Scientist: The target is a CheY chemotaxis protein or CheY-like receiver domain from Thermoflavifilum: MNAIAKYHLIMIVDDNYIDRYVAESCLKKLQVCEQVVSVESGQEALQYLQSHESSPESVPDIILLDIRMPGMDGFEFLDAFSKLSASIREHCEIVMLSSTIDPYDLDRIKQHEIVKRFLSKPFSKDAALSL

The starting minibinder is: SIMEIEKYKKQLKELKKYYLYKAKNTKDKRLKFVRELMYEDIEEDLKIDDPEELRELVKRYQKYMSLKDQ

Colleague: All the structures and outcomes here are computed predictions, not experimental measurements.

Scientist: Binder Asp41, on helix 2, hydrogen-bonds to target Tyr21 and Ser25 and forms a salt bridge with target Lys29. How does the D41T variant bind compared with the starting design, our reference?

Colleague: It is predicted to bind more weakly, and no reliable bound arrangement emerges. Neutral threonine probably cannot replace the carboxylate's combination of charge and hydrogen bonding. Asp41 stays.

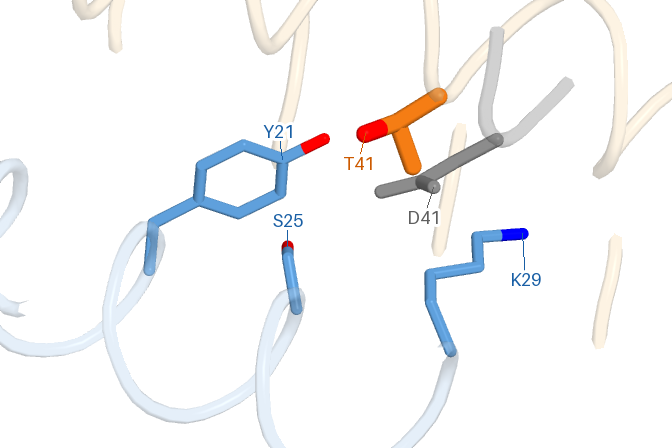
D41T beside target Tyr21, Ser25 and Lys29, with the old side chain gray, the new one orange and target residues blue. Each close-up shows one of several predicted models, with close polar atoms joined by dashes; only those that persist from model to model count as bonds in the text.

Scientist: Binder Tyr64, on helix 3, rests against target Tyr17 and Tyr21. Is the Y64L variant a stronger binder?

Colleague: Yes, it is predicted to be stronger, and it becomes the reference. Leucine keeps those partners and adds target Ile18, suggesting a better hydrophobic fit. The binder also shifts: its Arg30 trades target Ile18 and Asp19 for Pro122, its Val34 moves from target Ile18 to Val22, and its Glu40 pairs with target Lys125.

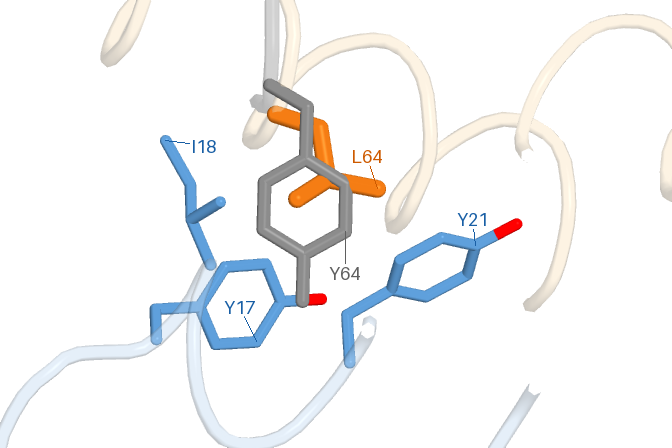
Y64L near target Tyr17, Ile18 and Tyr21, with the old binder laid onto the new pose.

Scientist: Binder Leu37, on helix 2, touches target Val22 and Ser25, while binder Leu64 meets target Tyr17, Ile18 and Tyr21. What do L37M and L64Y together do to affinity?

Colleague: They lower predicted affinity, so both leucines stay. Methionine touches target Tyr21 and Val22, tyrosine loses target Ile18, and the binder shifts back toward its earlier contacts. Undoing Y64L may explain the loss, so methionine's own effect is unclear.

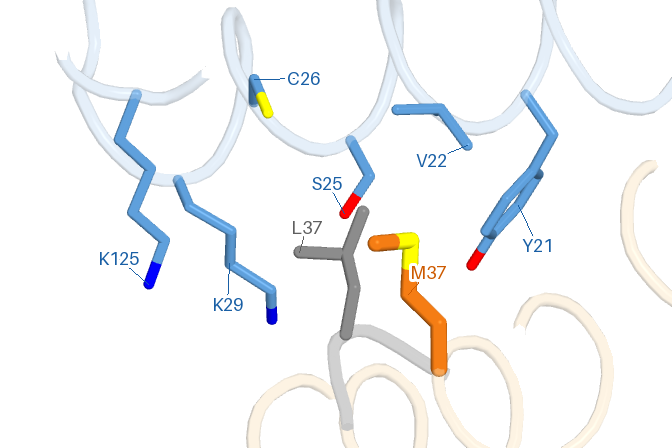
L37M among target Tyr21, Val22, Ser25 and Lys29.

Scientist: Binder Tyr19, on helix 1, has no consistent contact with the target. Describe how the Y19F variant binds compared with the reference.

Colleague: It is modelled to bind more tightly and becomes the reference. Phenylalanine, which lacks only the hydroxyl, has no lasting target partner either, so the contacts don't explain the gain.

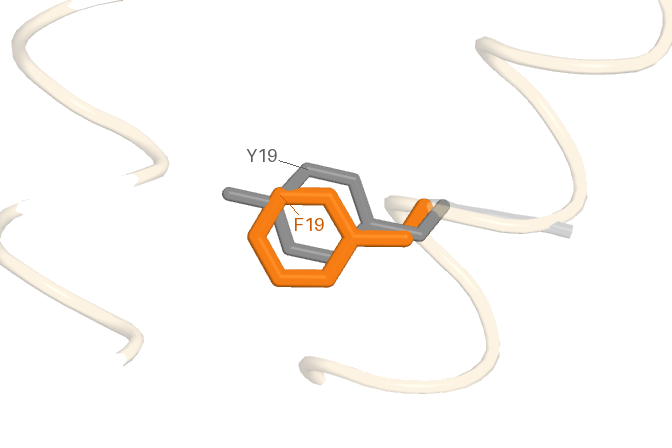
Y19F, with no target residue close enough to draw.

Scientist: Binder Asp50 sits in a loop, also without a regular target partner. Is the D50N variant stronger?

Colleague: No, it is predicted to be about equivalent, so Asp50 stays. Asparagine doesn't engage the target either, and the charge here seems to matter little.

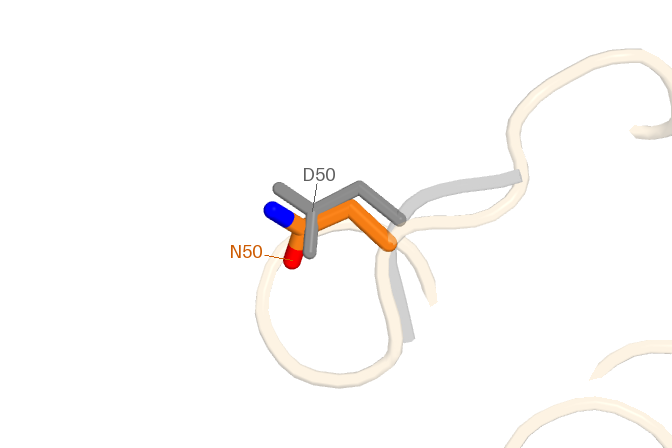
D50N, with no target residue near enough to show.

Scientist: What does D41S do to affinity, replacing the binder aspartate that holds target Tyr21, Ser25 and Lys29?

Colleague: It lowers predicted affinity sharply, and the binder can no longer be placed with confidence. As with threonine, a neutral hydroxyl appears to be a poor substitute for the carboxylate. Asp41 remains.

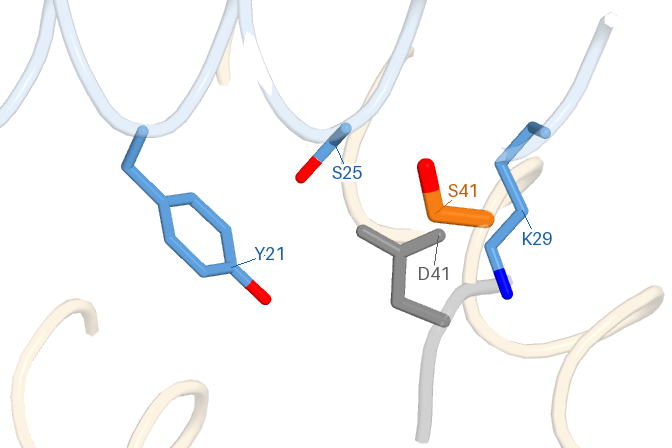
D41S beside target Tyr21, Ser25 and Lys29.

Scientist: Binder Arg60, on helix 3, lies against target Tyr21 and forms a salt bridge with target Glu24. How does the R60E variant compare?

Colleague: It is expected to bind more weakly, so Arg60 stays. Glutamate only grazes target Tyr17 and Tyr21. The salt bridge is gone, and the reversed charge may repel target Glu24.

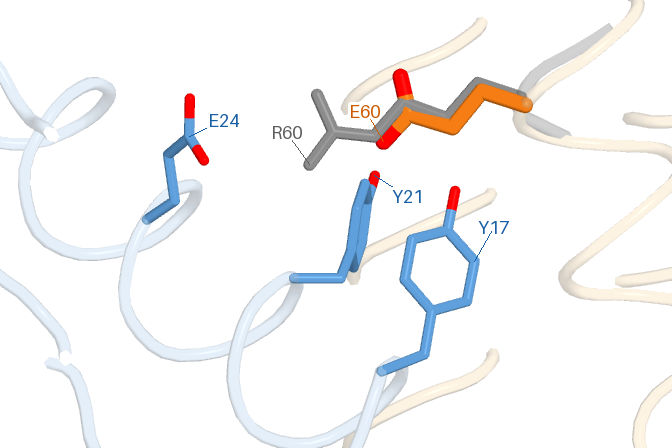
R60E near target Tyr17, Tyr21 and Glu24.

Scientist: Binder Glu40, on helix 2, pairs with target Lys29 and Lys125, while binder Arg60 meets target Tyr21 and Glu24. Is a variant with E40S and R60S stronger?

Colleague: No, it is predicted to be far weaker, with no dependable placement on the target. Removing complementary charges from both helices is the likely cause, though neither mutation's share can be separated. The reference stands.

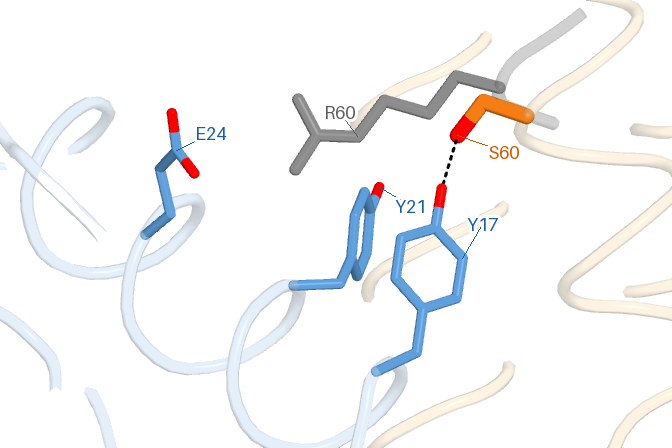
R60S near target Tyr17, Tyr21 and Glu24.

Scientist: Binder Tyr61, on helix 3, leans on target Tyr21. What does Y61T do to affinity?

Colleague: It lowers computed affinity, so Tyr61 stays. Threonine makes no sustained target contact, and binder Arg60 loses its bridge to target Glu24, although binder Leu37 gains target Lys29. The ring may both cover target Tyr21 and help position the neighbouring arginine.

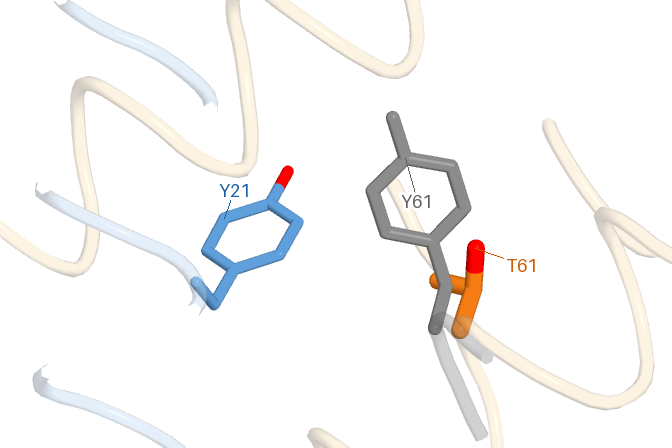
Y61T beside target Tyr21.

Scientist: Binder Arg30, on helix 2, touches target Pro122 and, in this model of the reference, forms a salt bridge with target Asp19. Describe how the R30L variant binds.

Colleague: It is predicted to bind far more weakly and is dropped. Leucine still touches target Pro122 but offers target Asp19 no polar partner. That may be the cause, though the bridge comes and goes between models and is unlikely to be the whole explanation.

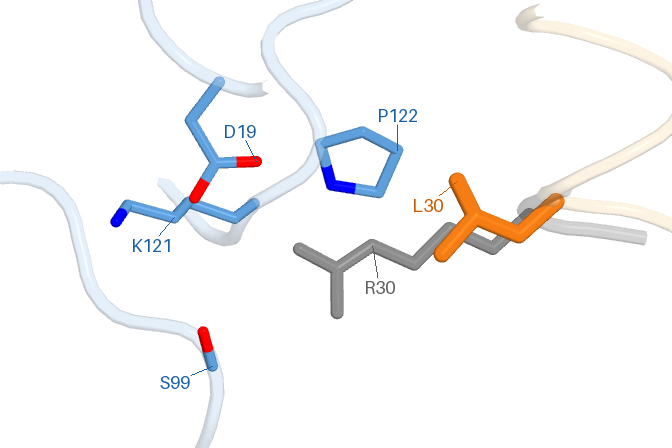
R30L among target Asp19, Ser99, Lys121 and Pro122.

Scientist: Binder Leu64 nestles against target Tyr17, Ile18 and Tyr21. Is the L64M variant stronger?

Colleague: No, the prediction is weaker binding, so leucine stays. Methionine reaches the same residues, but binder Arg60 loses its bridge to target Glu24 and binder Leu67 loses target Tyr17. The longer, unbranched chain may disturb its neighbours' fit.

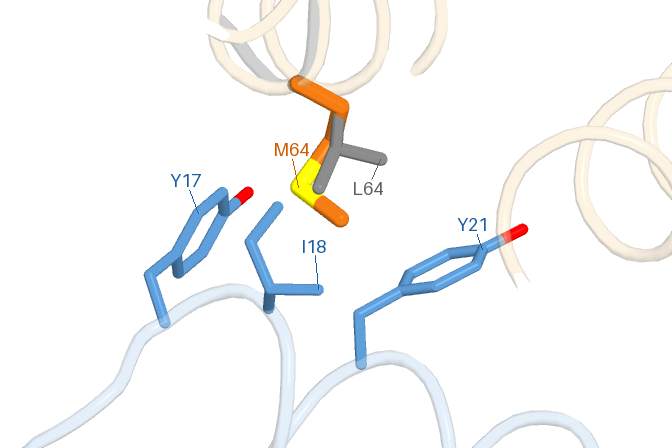
L64M against target Tyr17, Ile18 and Tyr21.

Scientist: What does L64S do to affinity at that same patch?

Colleague: It lowers predicted affinity greatly, and leucine again stays. Serine hydrogen-bonds to target Tyr17 but gives up the hydrophobic packing. Contacts along binder helix 2 rearrange too, with its Glu40 losing target Lys125. Serine is probably too small and polar for this patch.

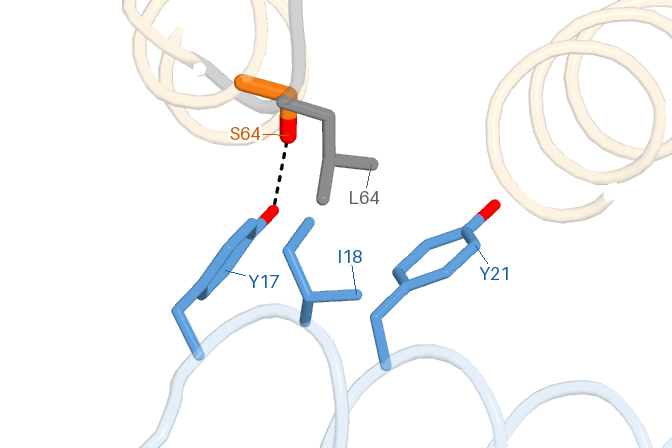
L64S against target Tyr17, Ile18 and Tyr21.

Scientist: Binder Lys68, near the end of helix 3, has no persistent target contact. How does the K68M variant compare with the reference?

Colleague: It is modelled to bind more tightly and becomes the reference. Methionine settles against target Ile18, probably extending the hydrophobic surface beside binder Leu64 in a way that charged lysine does not.

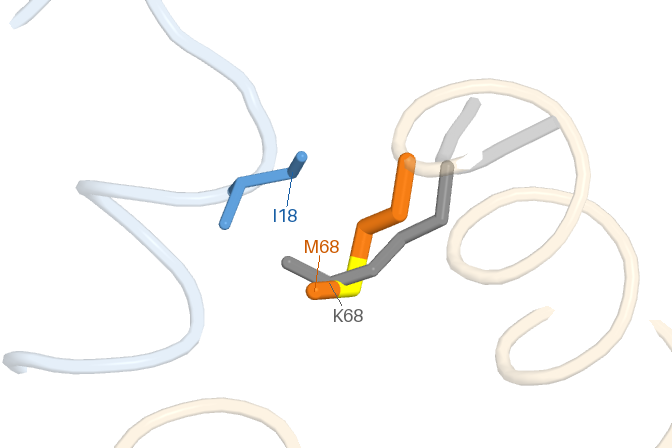
K68M beside target Ile18.

Scientist: Binder Leu37 now touches target Val22, Ser25 and Lys29. Is the L37Y variant stronger?

Colleague: No, it is predicted to be much weaker, so Leu37 stays. Tyrosine meets target Tyr21, Ser25, Cys26 and Lys125, hydrogen-bonding to that serine and the cysteine's backbone. However, it leaves target Val22 and Lys29, and binder Arg60 loses its bridge to target Glu24. Accommodating the bulky ring may cost more than the new contacts repay.

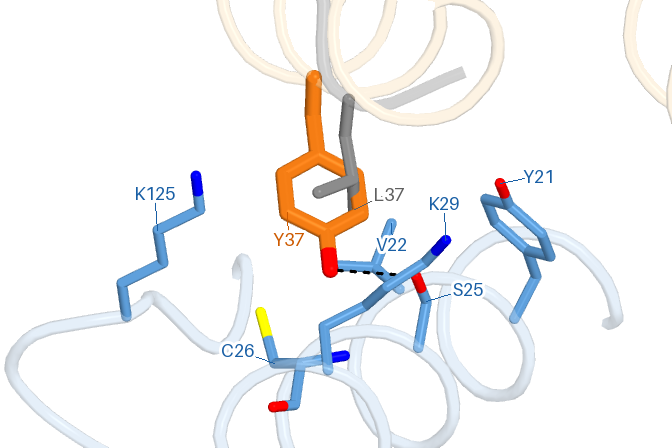
L37Y among target Tyr21, Val22, Ser25, Cys26, Lys29 and Lys125.

Scientist: Binder Met68 rests on target Ile18. What does M68F do to affinity?

Colleague: It lowers expected affinity, so Met68 stays. Phenylalanine also touches target Ile18, so the contacts don't explain the difference. Flexible methionine may simply fit better than a rigid ring.

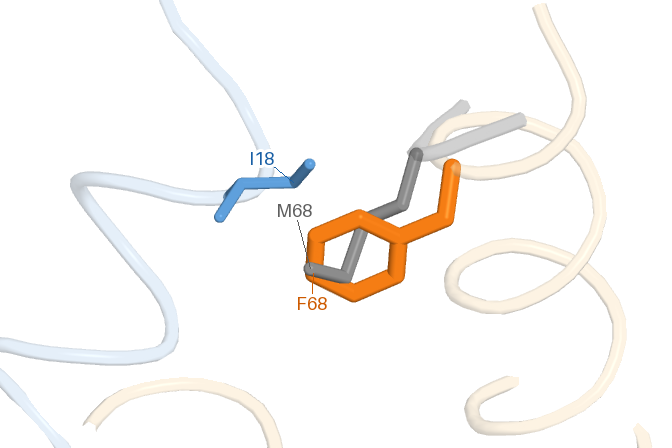
M68F beside target Ile18.

Scientist: Binder Arg30 and Phe33, on helix 2, both touch target Pro122. Describe how a variant with R30Y and F33Y binds.

Colleague: It is predicted to bind more tightly, and both mutations are kept. Binder Tyr30 lies against target Ile18, Val22 and Pro122 and hydrogen-bonds to target Asp19. Binder Tyr33 meets target Val22 and Pro122 and hydrogen-bonds to the backbone of target Phe123. Binder Val34 also regains target Ile18. Combining ring packing with hydrogen bonding probably helps, but neither mutation can be credited alone.

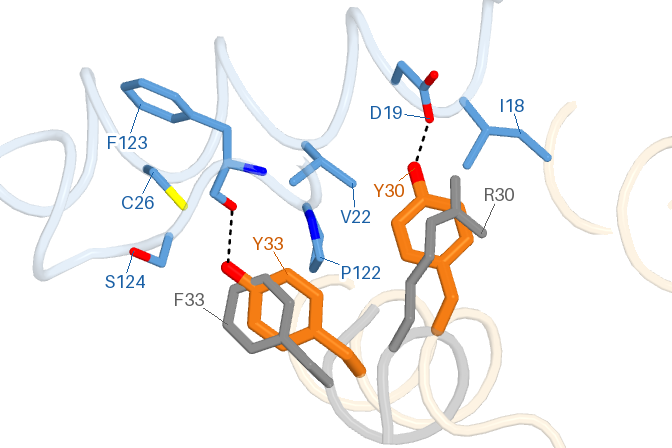
R30Y and F33Y near target Ile18, Asp19, Val22, Pro122 and Phe123.

Scientist: Which design is best overall?

Colleague: The one carrying Y19F, R30Y, F33Y, Y64L and K68M. It is predicted to bind far better than the start, with a confidently modelled interface: SIMEIEKYKKQLKELKKYFLYKAKNTKDKYLKYVRELMYEDIEEDLKIDDPEELRELVKRYQKLMSLMDQ

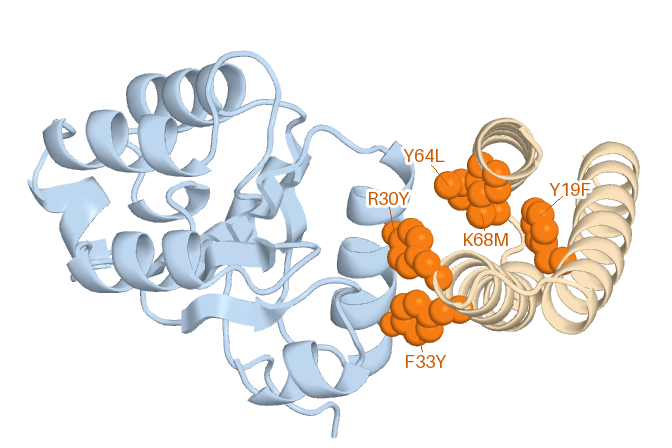
The final complex, with the target pale blue, the binder pale orange and side chains that differ from the start as orange spheres.

Scientist: What does this target want from a binder?

Colleague: The predictions favor hydrophobic cover over target Tyr17, Ile18, Tyr21 and Val22. The binder supplies it with Val34, Leu37 and Met38 on helix 2 and Tyr61, Leu64, Leu67 and Met68 on helix 3. Among the residues tried, medium-sized leucine suits 37 and 64, an aromatic ring suits 61, and flexible methionine suits 68.

Around that patch, they favor complementary charges: binder Asp41 facing target Tyr21, Ser25 and Lys29, binder Glu40 facing target Lys29 and Lys125, and binder Arg60 facing target Glu24. Tyrosines at binder 30 and 33 are favored as a pair, reaching target Asp19 and the loop at Pro122 and Phe123.

They disfavor removing or reversing those charges, putting leucine at 30, shrinking 61 or 64 to a small polar residue, lengthening 64 to methionine, and placing bulky rings at 37, 64 or 68.